# Substitutions in a minibinder against a flavin reductase-like protein

The target was a flavin reductase-like domain-containing protein from Candidatus Marinimicrobia, possibly a single domain of it. The site was a patch of β-strands and adjoining loops.

Target sequence: MSLDQAAKKHALRLLHYNVVVVTAGTGEEIIGATVTFFMQSSMDPPLITMAIKADSRLYETLQKSRYFVANLVSRNDQKFASEFFKPRYLINHQMGQFDATAHEKGGAILEAAPVWIGCPVRTIVEEGDHHLVIGEIETVTVTDESKKVMCLSETGWHYGA

Starting binder, 63 residues: MRYISPLEEVNEEELKEFIKEAKAKGWKVIEAKSFKEMLKKAKKLNEKIYLVNGRFYILYEVR

Nothing was assayed; all structures and effects on binding were predicted by a model. Each mutant was compared with the parent sequence, the best design so far, and its substitutions were discarded unless stated otherwise. The starting binder could not be placed reliably on the target.

1. A quick pass on Ile4Gly and Leu39Ala predicted weaker binding. Both removed hydrophobic bulk, from the binder's N-terminal loop and second helix respectively. Neither parent nor mutant had a dependable pose, so contacts could not explain the result.

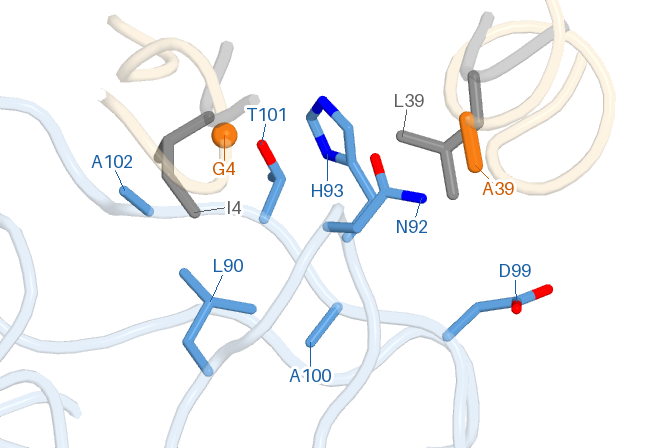
Ile4Gly and Leu39Ala near target Leu90, His93 and Asp99, with old side chains gray, new ones orange and target residues blue. Here and below, any dashes link polar atoms that lie close in one sampled model; some don't hold up in repeat predictions, and the text doesn't count them.

2. For the Ser5Leu and Glu8Met mutant, predicted affinity declined. Two polar side chains in the binder's first strand became hydrophobic, and the binding mode remained unresolved.

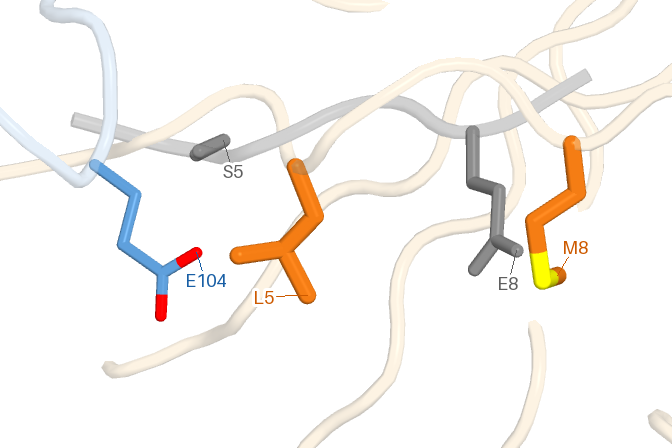
Ser5Leu and Glu8Met, with target Glu104.

3. In this model, Ile4Leu with Leu51Lys appeared to leave the binder worse at binding. The loop substitution was conservative, while the other put a charge at a hydrophobic position in the third strand. No credible interface emerged.

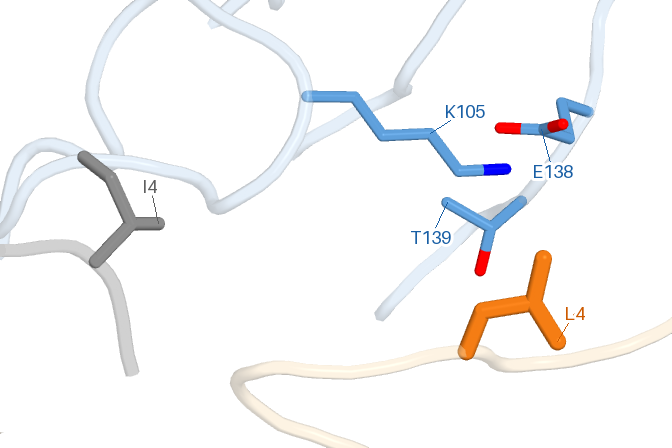
Ile4Leu, with target Lys105, Glu138 and Thr139.

4. Ile4Phe with Lys48Tyr seemed to hurt modelled binding. Aromatic rings entered the loop and third strand, but the binder still found no settled position.

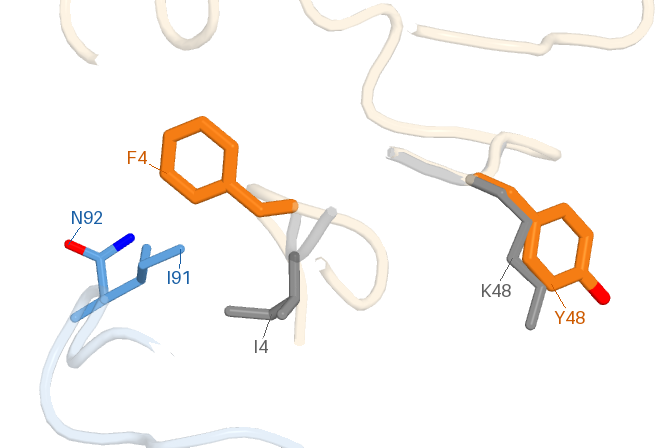
Ile4Phe and Lys48Tyr, with target Ile91 and Asn92.

5. For Ile4Ser with Glu9Pro, computed affinity fell. Proline lacks a backbone amide hydrogen and generally suits strands poorly, though no trustworthy pose was available to show whether that mattered.

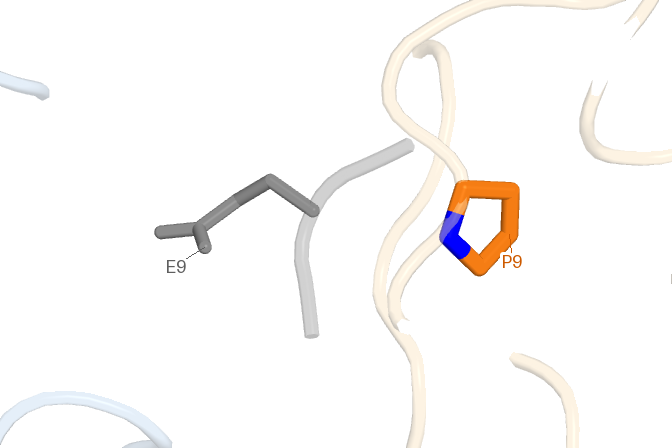
Glu9Pro, with no target residue close enough to draw.

6. In the model, Arg2Ile with Met38Glu left the binder worse at binding. The loop lost a positive charge and the second helix gained a negative one; placement stayed uncertain.

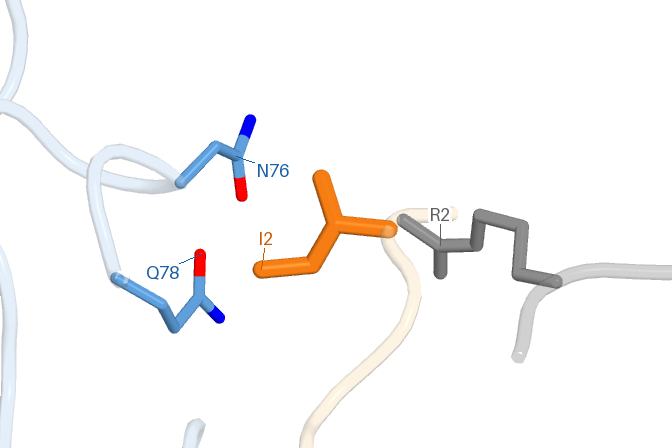
Arg2Ile, with target Asn76 and Gln78.

7. A pass on Glu8Asn and Lys48Asn predicted weaker binding. Each replaced a charged strand residue with a shorter neutral amide, again leaving no reliable contacts to interpret.

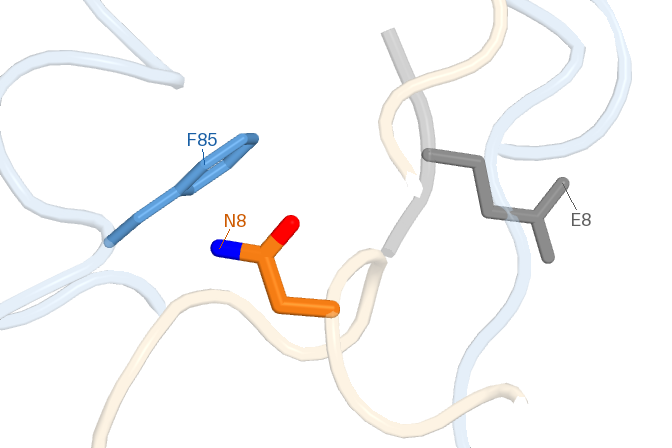
Glu8Asn, with target Phe85.

8. For Phe35Met with Lys48Arg, expected affinity declined. The second helix traded a ring for a flexible chain, while the third strand kept its charge. The complex remained poorly defined.

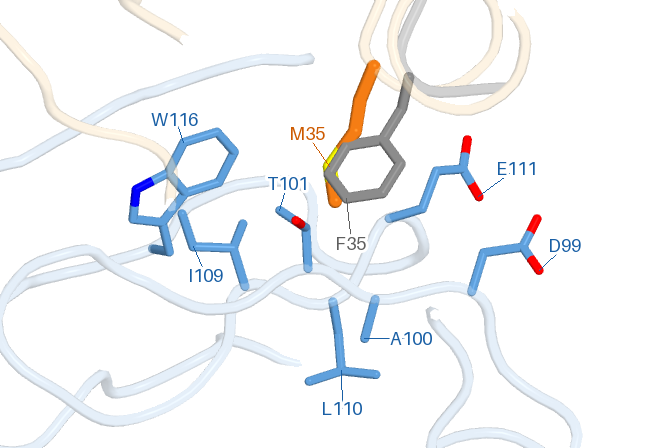
Phe35Met, with target Thr101, Ile109, Glu111 and Trp116.

9. In this model, Arg2Lys with Leu51Lys appeared to weaken binding. The loop stayed basic and the third strand again lost its leucine. Without a firm pose, the cause was unclear.

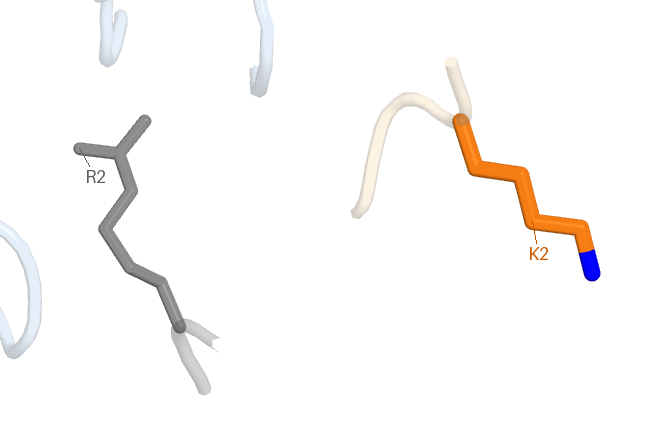
Arg2Lys, with no target residue within drawing range.

10. Pro6Thr with Phe56Tyr seemed to help modelled binding, and both were carried into the parent sequence. The binder now had a defined pose. Thr6, in its first strand, hydrogen-bonded to target Glu104 and rested against it, while Tyr56, in the fourth strand, only grazed target Trp116 and Thr143. Replacing proline with a strand-favoring residue may have helped the binder align with the target's strand, although neither substitution was tested alone.

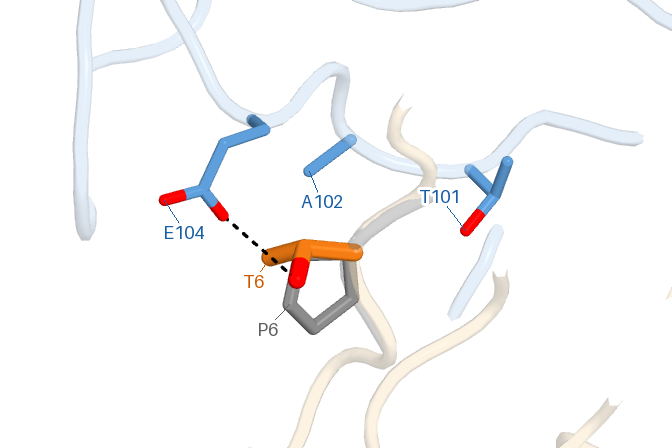
Pro6Thr, with target Thr101, Ala102 and Glu104.

11. For Ile4Tyr with Glu8Lys, predicted affinity improved, and this mutant became the parent sequence. Binder Ile4 had lain against target Leu90 and His93. Tyrosine kept both contacts, reached Ile30 and Ala102, and hydrogen-bonded to the backbone of Gly27, as suits a ring with a polar tip. Lys8 kept the contact Glu8 had made with target Glu104 while removing a like-charge pairing. Either substitution could have contributed.

   Elsewhere, binder Tyr3 gained a backbone-to-backbone hydrogen bond with target Asn92, and Leu39 met target Glu111. Binder Arg2 left target Asn92, Phe35 left target Trp116, and Lys48 lost its salt bridge to target Glu104.

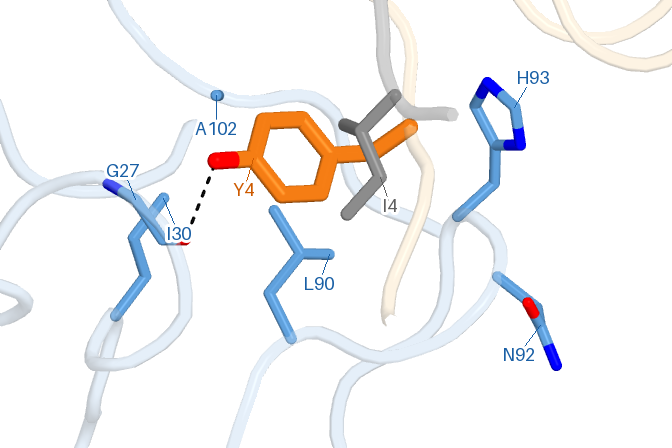
Ile4Tyr, with target Gly27, Ile30, Leu90, His93 and Ala102.

12. In this model, Tyr4Ser with Glu9Pro left the binder far worse at binding, and its pose became unreliable. Serine was probably too short to span the tyrosine's contacts. Binder Glu9 had hydrogen-bonded to target His103 and Thr139 and lain against both and Trp116. Proline offered no such polar side chain and may also have distorted the strand.

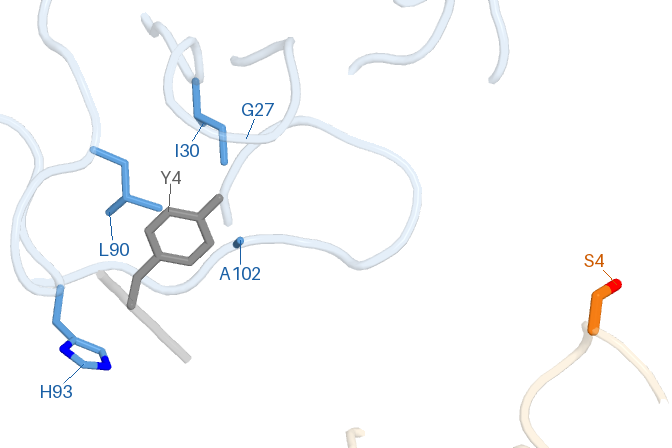
Tyr4Ser overlaid on the parent's pose, with target Gly27, Ile30, Leu90, His93 and Ala102.

13. A quick pass on Tyr4Arg and Thr6Val predicted much weaker binding. Binder Arg4 lay against target Asn92 and His93, giving up the Gly27 hydrogen bond and the contacts with Ile30, Leu90 and Ala102. A charged chain was presumably a poor match for that largely hydrophobic patch. Val6 kept threonine's contact with target Glu104 and added Ala102. Binder Tyr3 lost its backbone pairing with target Asn92, and Glu9 no longer packed against target His103.

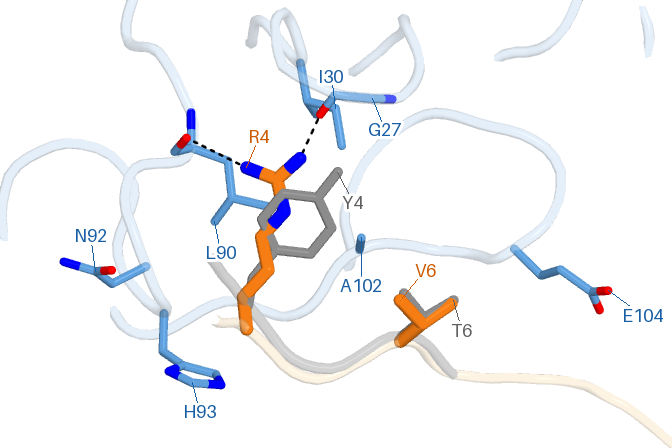
Tyr4Arg and Thr6Val, with target Ile30, Leu90, Asn92, His93 and Glu104.

14. For Tyr4Phe with Lys8Gly, computed affinity declined. Binder Phe4 touched target Gly27, Ile30 and Leu90, but had no hydroxyl for the hydrogen bond and lost His93 and Ala102. Gly8 scarcely reached target Glu104 and may have loosened the strand, so the hydroxyl's value was not isolated. Binder Arg2, Leu7 and Phe35 picked up target Glu28, Thr101 and Ala100, respectively. Against that, the Tyr3 backbone pairing, binder Ser5's hydrogen bond to target His93 and Glu9's packing against target His103 were lost.

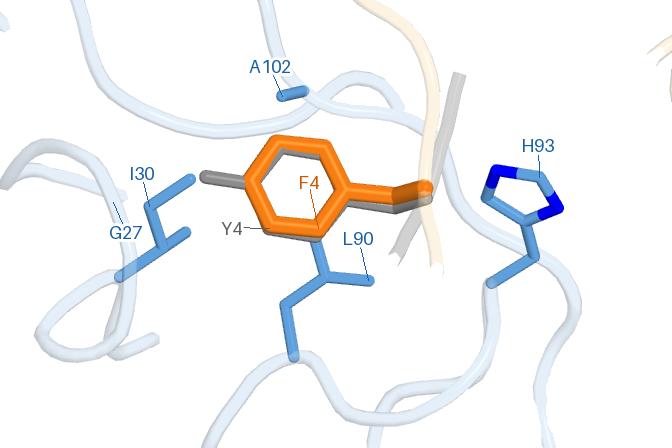
Tyr4Phe, with target Gly27, Ile30, Leu90, His93 and Ala102.

15. In the model, Tyr3Trp with Phe35Tyr appeared to weaken binding greatly, leaving no dependable pose. Binder Tyr3 had leaned on target Asn92 and paired with its backbone, while Phe35 had sat against target Thr101, Ile109 and Glu111. The larger ring may have fitted poorly, or the added hydroxyl may have been costly to bury.

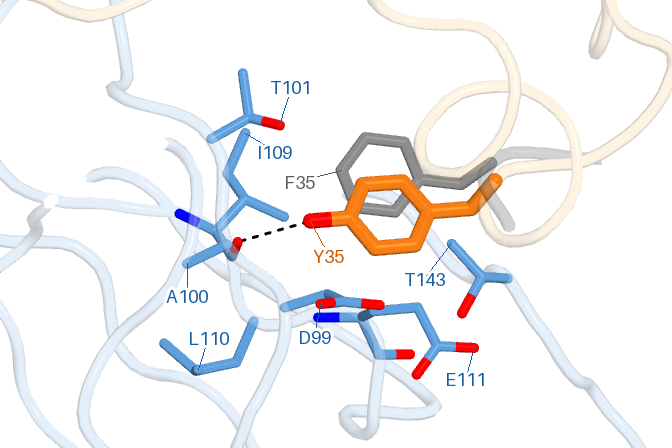
Phe35Tyr, with target Thr101, Ile109 and Glu111.

16. Lys43Met with Leu51Ala seemed to hurt modelled binding severely, and the binder could no longer be placed. Lys43, in its second helix, had touched target His93 and formed a salt bridge with Asp99, which neutral methionine could not do. Binder Leu51 had rested on target Trp116, probably beyond alanine's reach.

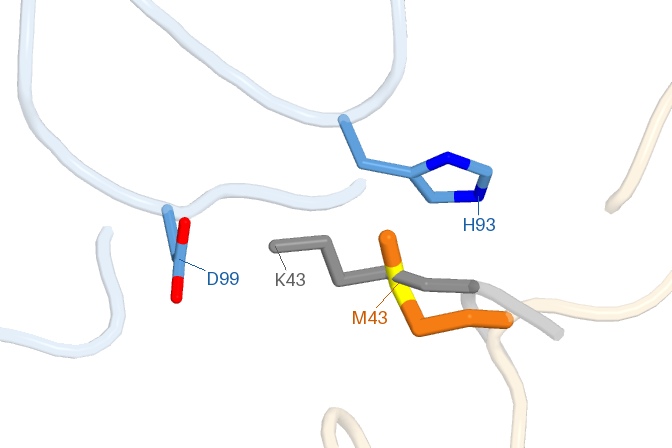
Lys43Met overlaid on the parent's pose, with target His93 and Asp99.

17. For Met1Leu with Leu7His, predicted affinity fell sharply and the pose became uncertain. Binder Met1 had only brushed target Glu28. Leu7 had made backbone-to-backbone hydrogen bonds with target Ala102 and Glu104, with its side chain against Ile109 and Trp116. A polar histidine on that hydrophobic surface was the likelier cause, though it was not tested separately.

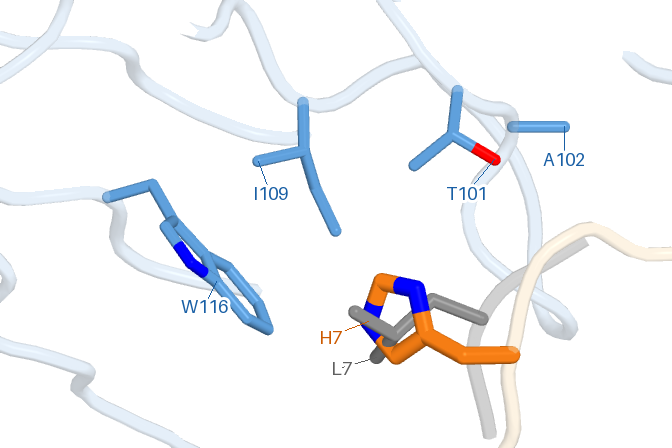
Leu7His overlaid on the parent's pose, with target Thr101, Ala102, Ile109 and Trp116.

18. In this model, Arg2Lys with Glu47Ala left the binder far better at binding, and both were kept. Binder Arg2 had touched target Ile91, whereas Lys2 formed a salt bridge with Glu28. Position 47, in the third strand, made no lasting target contact before or after. Binder Tyr4 exchanged packing on target His93 for Gly27, Ser5 settled against His93, and Leu7 exchanged Trp116 for Thr101. Tyr3 lost its backbone-to-backbone bond with target Asn92. The salt bridge plausibly helped, but an indirect effect of Ala47 could not be excluded, and Arg2Lys had also appeared in the weaker mutant 9, with a different parent and partner.

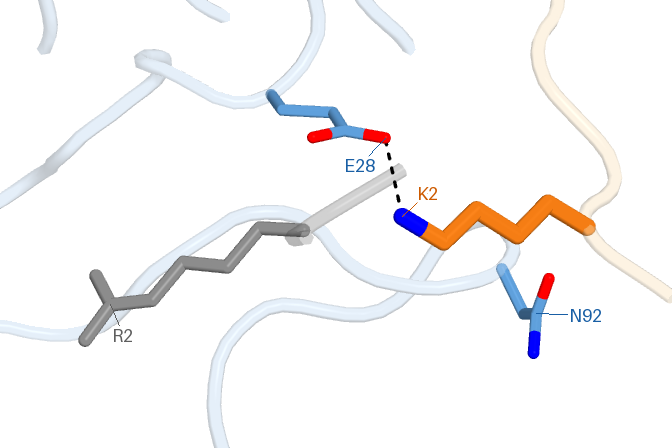
Arg2Lys, with target Glu28 and Asn92.

The best design carried Arg2Lys, Ile4Tyr, Pro6Thr, Glu8Lys, Glu47Ala and Phe56Tyr. It was predicted to bind far better than the starting binder, with a confidently modelled interface.

Final sequence: MKYYSTLKEVNEEELKEFIKEAKAKGWKVIEAKSFKEMLKKAKKLNAKIYLVNGRYYILYEVR

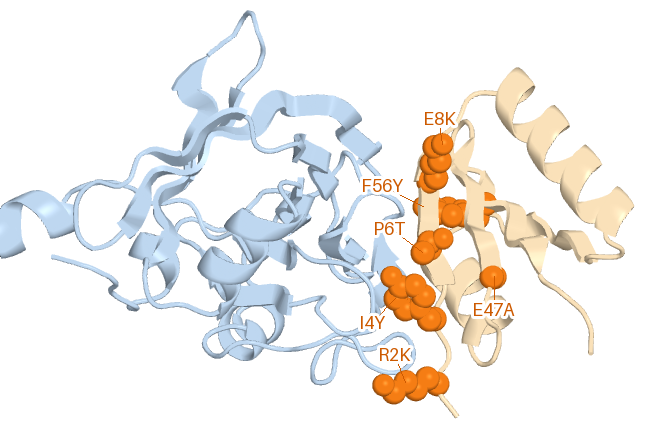
The final complex, with the target pale blue, the binder pale orange and side chains that differ from the start as orange spheres.

The predictions favored a binder strand running alongside the target's, with Ser5 and Leu7 pairing with the backbone at target Ala102 and Glu104. Beside Glu104, they favored threonine at binder position 6 and lysine at 8, while Glu9 supplied hydrogen bonds to target His103, Trp116 and Thr139. In the loop, they favored tyrosine at 4, covering target Ile30, Leu90 and Ala102 and bonding to Gly27, and lysine at 2, facing target Glu28.

Hydrophobic side chains carried much of the remaining interface: binder Leu7 on target Thr101 and Ile109, Phe35 on those two plus Glu111 and Trp116, Leu39 on Asp99 and Ala100, and Leu51 on Trp116 and Thr141. Binder Tyr3 and Lys43 added hydrogen bonds involving backbone atoms with target Asn92 and His93, and also appeared worth keeping.

The predictions argued against proline or glycine in the binder's first strand, a small or charged residue at 4, histidine at 7, and replacing Phe35 or Leu51. Because substitutions always came in pairs, each of these preferences remained an inference.